Q: What surface does this nanobody cover on its target, a mycobacterial PepSY domain-containing protein?

Target: MSLDETLREHFAGVSTAEIIRRINRAPDFGYDDEEYELNRRLTEQSLTWKWVRGDSGHQVVEVFNPQTGQPAAFR

Starting nanobody: QVQLQESGGGLVQPGGSLRLSCAASGFTSSIKTERWYRQAPGEEREFVAFIWVDVPFKNYADSVKGRFTISRDNGKNTLYLQMNSLKPEDTAVYFCVARTYSGVVSWGQGTQVTVSS

Folding the sequences together gives this model.
């Protein structure tokens, strides 16, 4: 079973918003599996993400549309 | 059980290039992923680049995309960061990080990169 298939199954029933919350709360800038799965899900929606600095200076996830360069809603 | 040692930092002019190395030793077959982070004085560490050892997956911070390339020589257990088109804002201590399949995280001690005219 591919890594894509394994992580899709592992995160079945976990919303993309919850994946982002986990990455944002990680002590060392996210987690390996969560970042991989986030990238997989957003790519299917023709979206991507980047680290941005929040008000405290910590990096957090921002989802954006690479064609427009603007923040975007996601499913 | 994984030890990391960075090298290749130095002083370079804007527009220049450097190649950082991170030599891994110990139980290197246990390494799942590796990353580069950087930290400027008075700032929090920030993500630079990410690679999975056994899967063709890489990712980059938006600020370095197109200028930096992460790679790994699995035969030498050495992680690289090729940095091109360097800018003053790339000045930082650069750290390599490895995470094992069991979840153990190891940090190198860092190498200084200074981009200044």
């Amino acid at each position: 079973m591919s890594l894509d298939e394994t992580l899709r199954e592992h995160f079945a029933g976990v919303s993309t918003a919850e994946i982002i919350r986990r990455i944002n709360r990680a002590p060392d800038f996210g987690y390996d599996d969560e970042e991989y799965e986030l990238n997989r899900r957003l790519t299917e929606q023709s979206l991507t993400w980047k680290w941005v600095r929040g008000d405290s200076g910590h990096q957090v996830v921002e989802v954006f549309n690479p064609q427009t360069g603007q923040p975007a809603a996601f499913r | 059980q994984v030890q990391l040692q960075e090298s290749g930092g130095g002083l370079v002019q804007p527009g220049g290039s450097l190649r950082l190395s991170c030599a891994a030793s110990g139980f290197t077959s246990s390494i799942k992923t590796e990353r580069w982070y950087r930290q400027a004085p008075g700032e929090e560490r920030e993500f630079v680049a990410f690679i999975w050892v056994d899967v063709p997956f890489k990712n980059y911070a938006d600020s370095v995309k197109g200028r930096f390339t992460i790679s790994r020589d699995n035969g030498k257990n050495t992680l690289y960061l090729q940095m091109n088109s360097l800018k003053p804002e790339d000045t930082a201590v650069y750290f390599c990080v490895a995470r094992t399949y069991s979840g153990v995280v190891s940090w190198g001690q860092g190498t200084q990169v200074t981009v200044s005219s």

A: It covers an acidic helix bearing D32, D33 and E35, the preceding loop around F29, and strands that include W51 and R53. Numbering is sequential along each chain, not by an antibody scheme. All structures and binding outcomes here are computed rather than measured. Each step alters the best design so far, called the reference.

Q: Is predicted binding enhanced by the binder swaps K32->Y and F57->D?

A: No, greatly diminished. In the reference, CDR1's K32 forms a salt bridge with target D33, and CDR2's F57 rests on target Y36 and N39. The variant cannot be placed reliably. Losing a positive charge and adding a negative one could both hurt near an acidic helix.

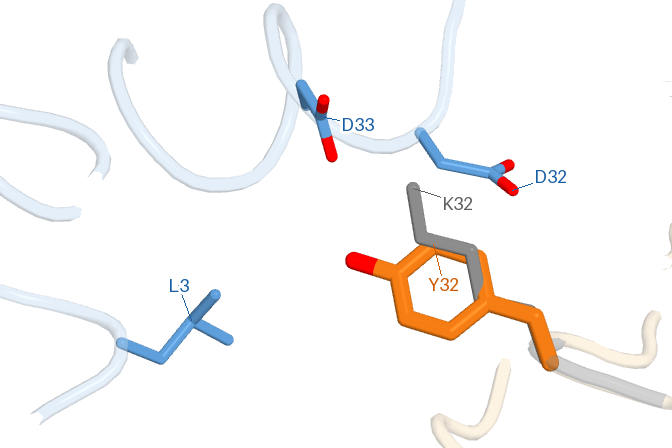
K32->Y overlaid on the reference pose near target D32 and D33, with the old side chain gray, the new one orange and target residues blue. Each close-up shows one of several predicted models, with close polar atoms joined by dashes; the text goes by what most predictions agree on, which may be fewer bonds.

Q: How is W52->I categorised: predicted to enhance affinity, reduce it or leave it unchanged?

A: Predicted to reduce it. This CDR2 tryptophan lies against target L3, D32 and Y36. Isoleucine yields no dependable pose, perhaps because it cannot span that broad patch.

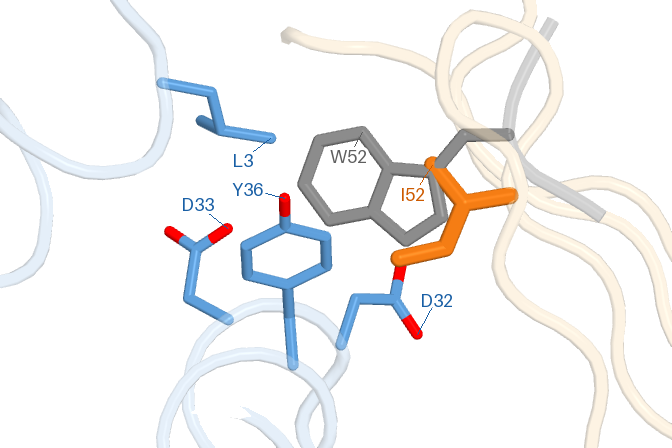
W52->I beside target L3, D32 and Y36.

Q: Is the R35->L variant predicted to be the better binder?

A: No, far worse. R35 in CDR1 forms salt bridges with target D32 and E35 and hydrogen-bonds to the target's F29 backbone. Leucine's side chain can do neither, and the complex becomes uncertain.

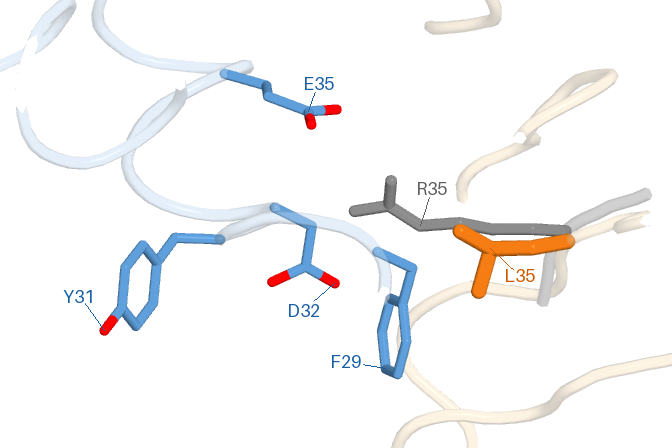
R35->L beside target F29, D32 and E35.

Q: Should V55->P be avoided?

A: Yes, predicted binding drops sharply. V55 in CDR2 touches only target L3, and no convincing pose emerges with proline. That small contact hardly explains the loss; proline may distort the loop.

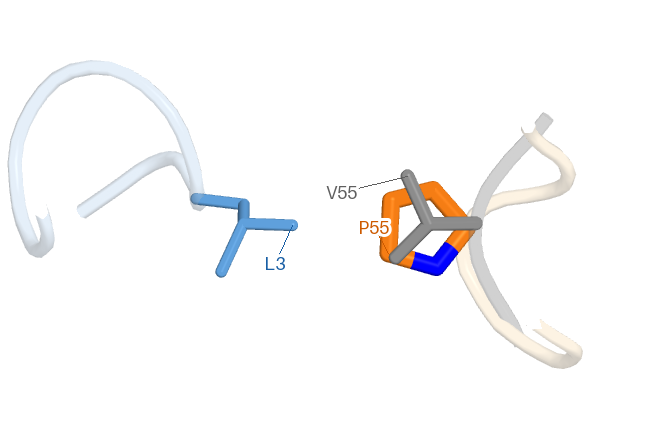
V55->P overlaid on the reference pose near target L3.

Q: Does R35->K compromise predicted binding?

A: Yes, it does. Lysine keeps both salt bridges and the backbone hydrogen bond, and adds contact with target F29, so the contacts don't explain the decline. Arginine's broader charged group may fit the two acids better.

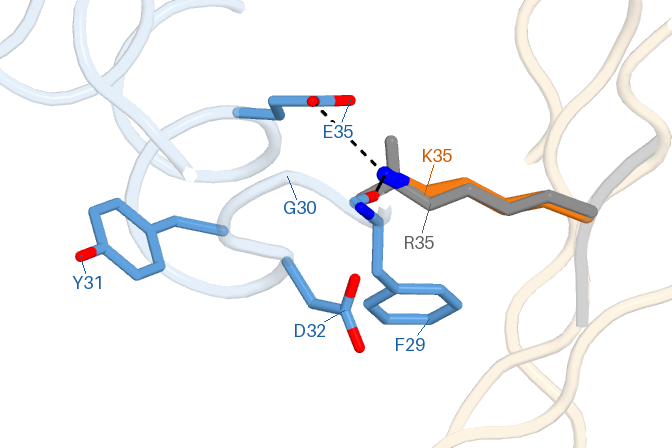
R35->K beside target F29, D32 and E35.

Q: Is the R99->D variant modelled as tighter or looser than the reference?

A: Much looser. R99 in CDR3 pairs with target D32. Aspartate leaves the pose unresolved, plausibly because it is short and puts like charges together.

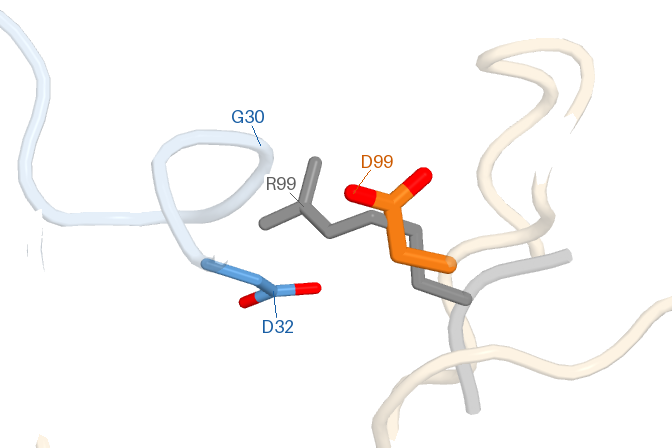
R99->D beside target G30 and D32.

Q: Do F50->Y and F57->Y together enhance predicted binding?

A: No, they diminish it. In CDR2, F50 sits against target D32 and E35, whereas Y50 only grazes them and Y36. Y57 keeps its contacts with target Y36 and N39 and adds a hydrogen bond to N39. Poorer packing at 50 may outweigh that, but neither swap is isolated.

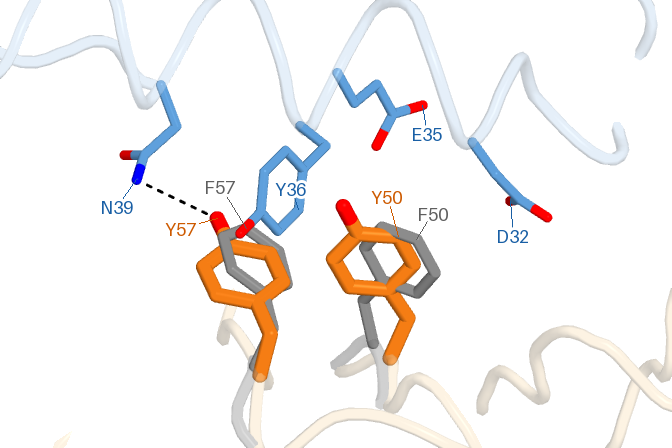
F50->Y and F57->Y beside target D32, E35, Y36 and N39.

Q: Which predicted category fits K32->E with V55->L?

A: Strongly affinity-reducing, with no trustworthy pose. Glutamate replaces the lysine paired with target D33 and probably repels it, though the larger leucine could also crowd target L3.

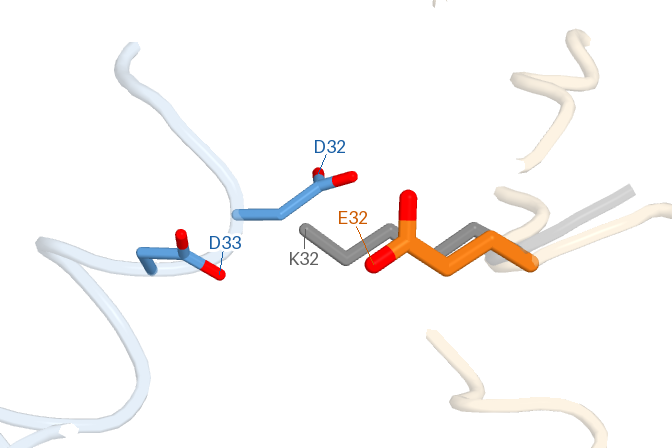
K32->E overlaid on the reference pose near target D32 and D33.

Q: Is R99->Y predicted to give the better binder?

A: Yes, and it becomes the reference. The salt bridge to target D32 goes, and tyrosine settles against target F29 and G30. Covering this loop may repay the lost charge pair. Other contacts shift too: binder Y37 gains a hydrogen bond to the target's P27 backbone, while R35 loses its bond to F29.

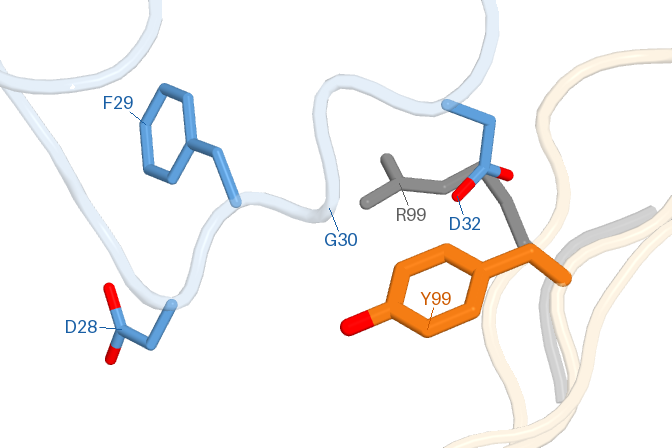
R99->Y beside target F29, G30 and D32.

Q: Should Y99->K be avoided?

A: Yes, predicted binding falls. Lysine still touches target F29 and hydrogen-bonds to the G30 backbone, but its slim chain probably covers the loop less well than a ring.

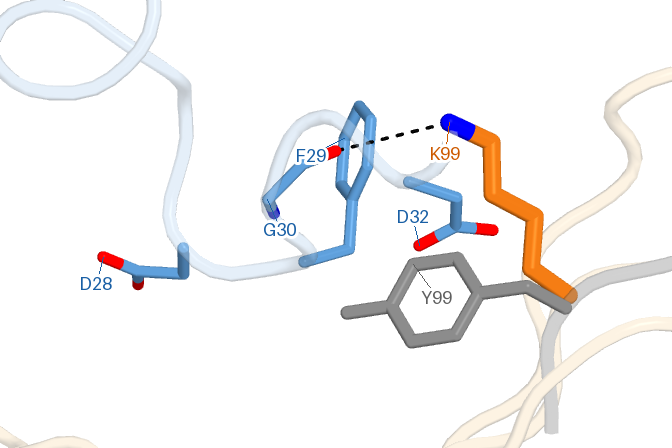
Y99->K beside target F29 and G30.

Q: Do K32->Y and N59->Y compromise predicted binding?

A: Yes, severely, and the pose is unreliable. K32 can no longer form its salt bridge with target D33. Tyrosine also replaces CDR2's N59, which hydrogen-bonds to the target's W49 backbone and touches W51. Either change could be responsible.

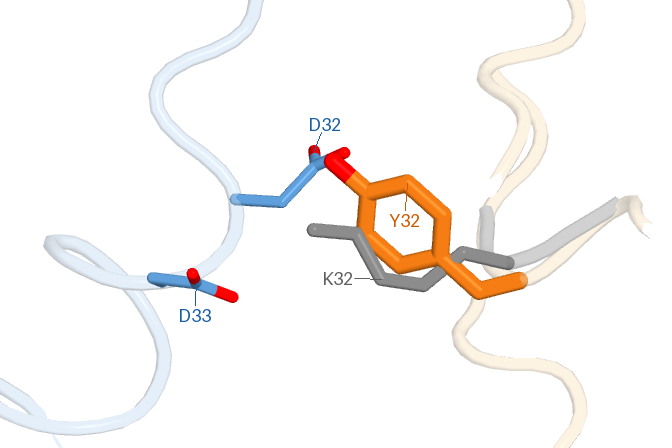
K32->Y overlaid on the reference pose near target D32 and D33.

Q: With F50->M and N59->Y, is binding expected to be tighter or looser?

A: Far looser, with no credible placement. The reference's F50 nestles against target E35, W49 and W51, and flexible methionine may fill that space poorly. N59->Y features in both this setback and the previous one, but never alone.

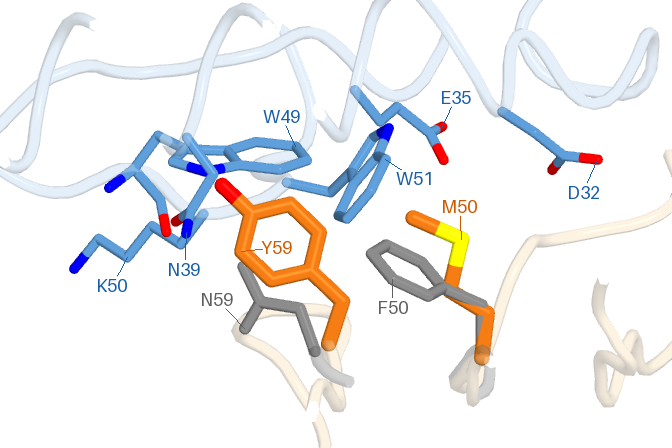
F50->M and N59->Y overlaid on the reference pose near target E35, W49 and W51.

Q: Does Y99->S enhance predicted binding?

A: No, it greatly diminishes it. Where tyrosine covers target F29 and G30, serine only brushes F29 and D32. Binder V105 picks up contact with F29, but position 99 seems to need more reach.

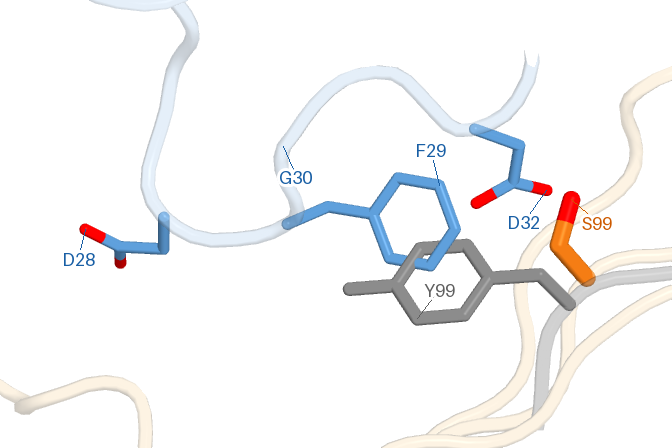
Y99->S beside target F29, G30 and D32.

Q: What is the predicted category for F50->H with F57->Y?

A: Affinity-enhancing, and both swaps enter the reference. H50 trades contact with target E35, W49 and W51 for a hydrogen bond to D32, a natural partner for its polar ring. Y57 only skims target N39, where F57 lay against E35, Y36 and N39. Framework E43 also gains a salt bridge with target R53.

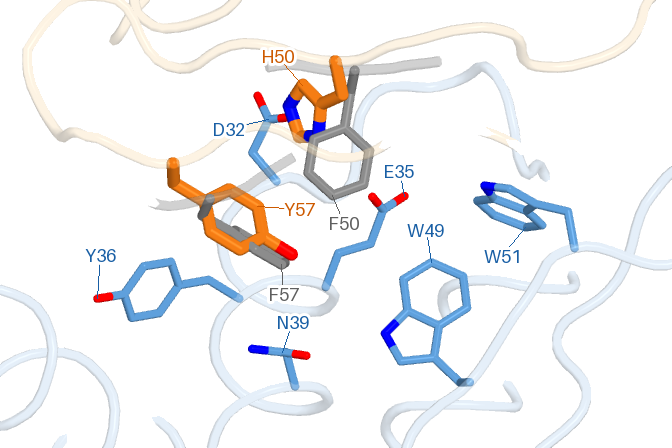
F50->H and F57->Y beside target D32, E35, Y36 and N39.

Q: Is Y57->I predicted to bind better?

A: No, far worse, and its placement is doubtful. Tyrosine's faint contact with target N39 doesn't account for that. A ring here may support CDR2's shape.

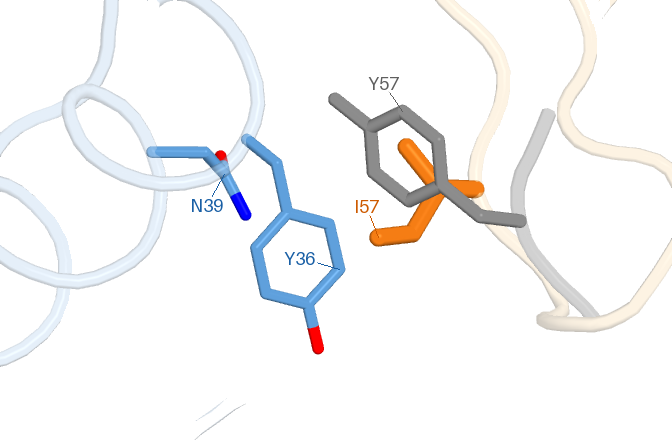
Y57->I beside target Y36 and N39.

Q: Should H50->F be avoided?

A: Yes, predicted binding drops steeply, and no clear pose remains. Phenylalanine cannot hydrogen-bond to target D32. Since Y57 stays, this reversal shows that histidine matters to the paired gain, although phenylalanine is tolerated in earlier designs with F57.

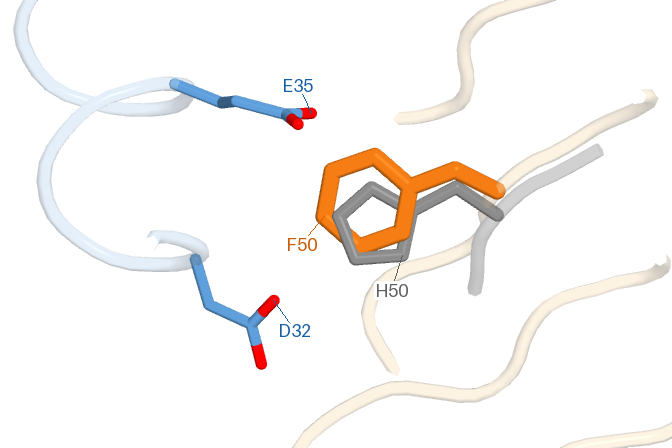
H50->F beside target D32 and E35.

Q: Does Y57->G compromise predicted binding?

A: Yes, heavily. Glycine removes the side chain near target N39, and the pose becomes uncertain. Added loop flexibility may contribute, but the similar result with isoleucine suggests that the ring itself matters.

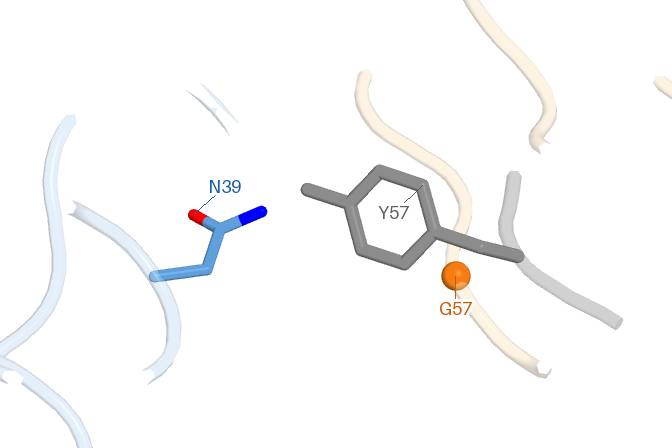
Y57->G beside target N39.

Q: Do N59->R and Y99->R make for a tighter or looser modelled binder?

A: Tighter, and both are carried forward. N59 scarcely reaches target W49, whereas the longer R59 lies against it and hydrogen-bonds to its backbone and to N39. R99 gives up tyrosine's hydrogen bond to the target's D28 backbone, keeps contact with F29 and bonds to the G30 backbone. Binder R35, V97 and V105 also meet F29. Added positive charge may suit this acidic surface, but neither swap can take sole credit.

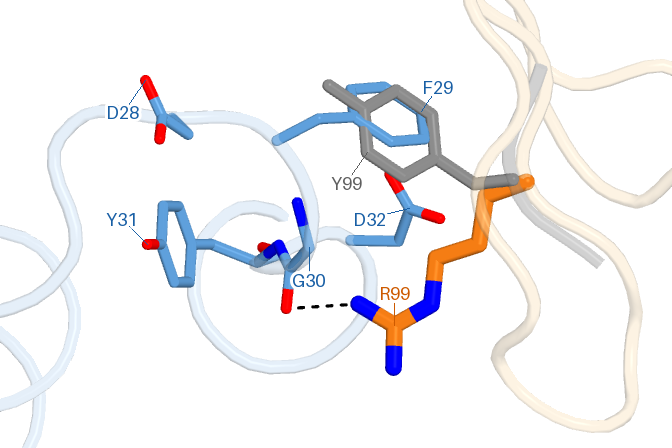
Y99->R beside target D28, F29 and G30.

Q: Which design comes out best overall?

A: That last one, with F50->H, F57->Y and N59->R, and position 99 back to arginine. It is predicted to bind far better than the start, with moderate confidence in the interface.

Final nanobody: QVQLQESGGGLVQPGGSLRLSCAASGFTSSIKTERWYRQAPGEEREFVAHIWVDVPYKRYADSVKGRFTISRDNGKNTLYLQMNSLKPEDTAVYFCVARTYSGVVSWGQGTQVTVSS

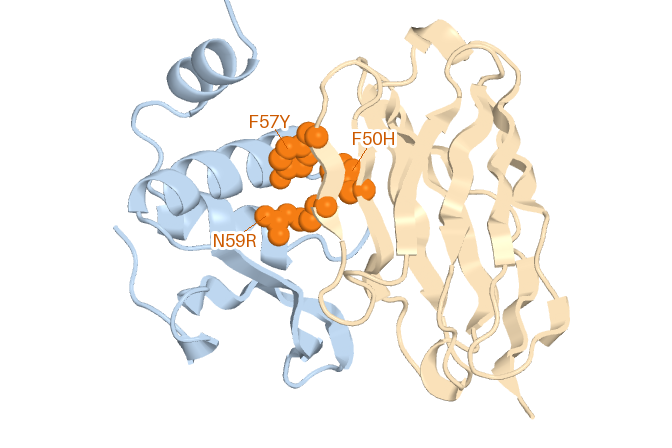
The final complex, with the target pale blue, the binder pale orange and side chains that differ from the start as orange spheres.

Q: What does this target want from a binder?

A: The predictions favor positive and hydrogen-bonding side chains facing the acidic helix: binder K32 for target D33, R35 for D32 and E35, and H50 for D32. They favor aromatic rings at binder 52 and 57 near target Y36, and keeping V55 against L3. Position 99 does best with a large side chain reaching target F29 and G30, either tyrosine or, alongside R59, arginine. Framework E43, E46 and F47 meet the strands at target R53 and W51, though no step tests them.

The predictions argue against leucine or even lysine at binder 35, isoleucine at 52, proline at 55, non-aromatic residues at 57 and short ones at 99. New acids facing the helix also fare poorly, as do replacing K32 and putting tyrosine at 59, though those last two are seen only in paired swaps.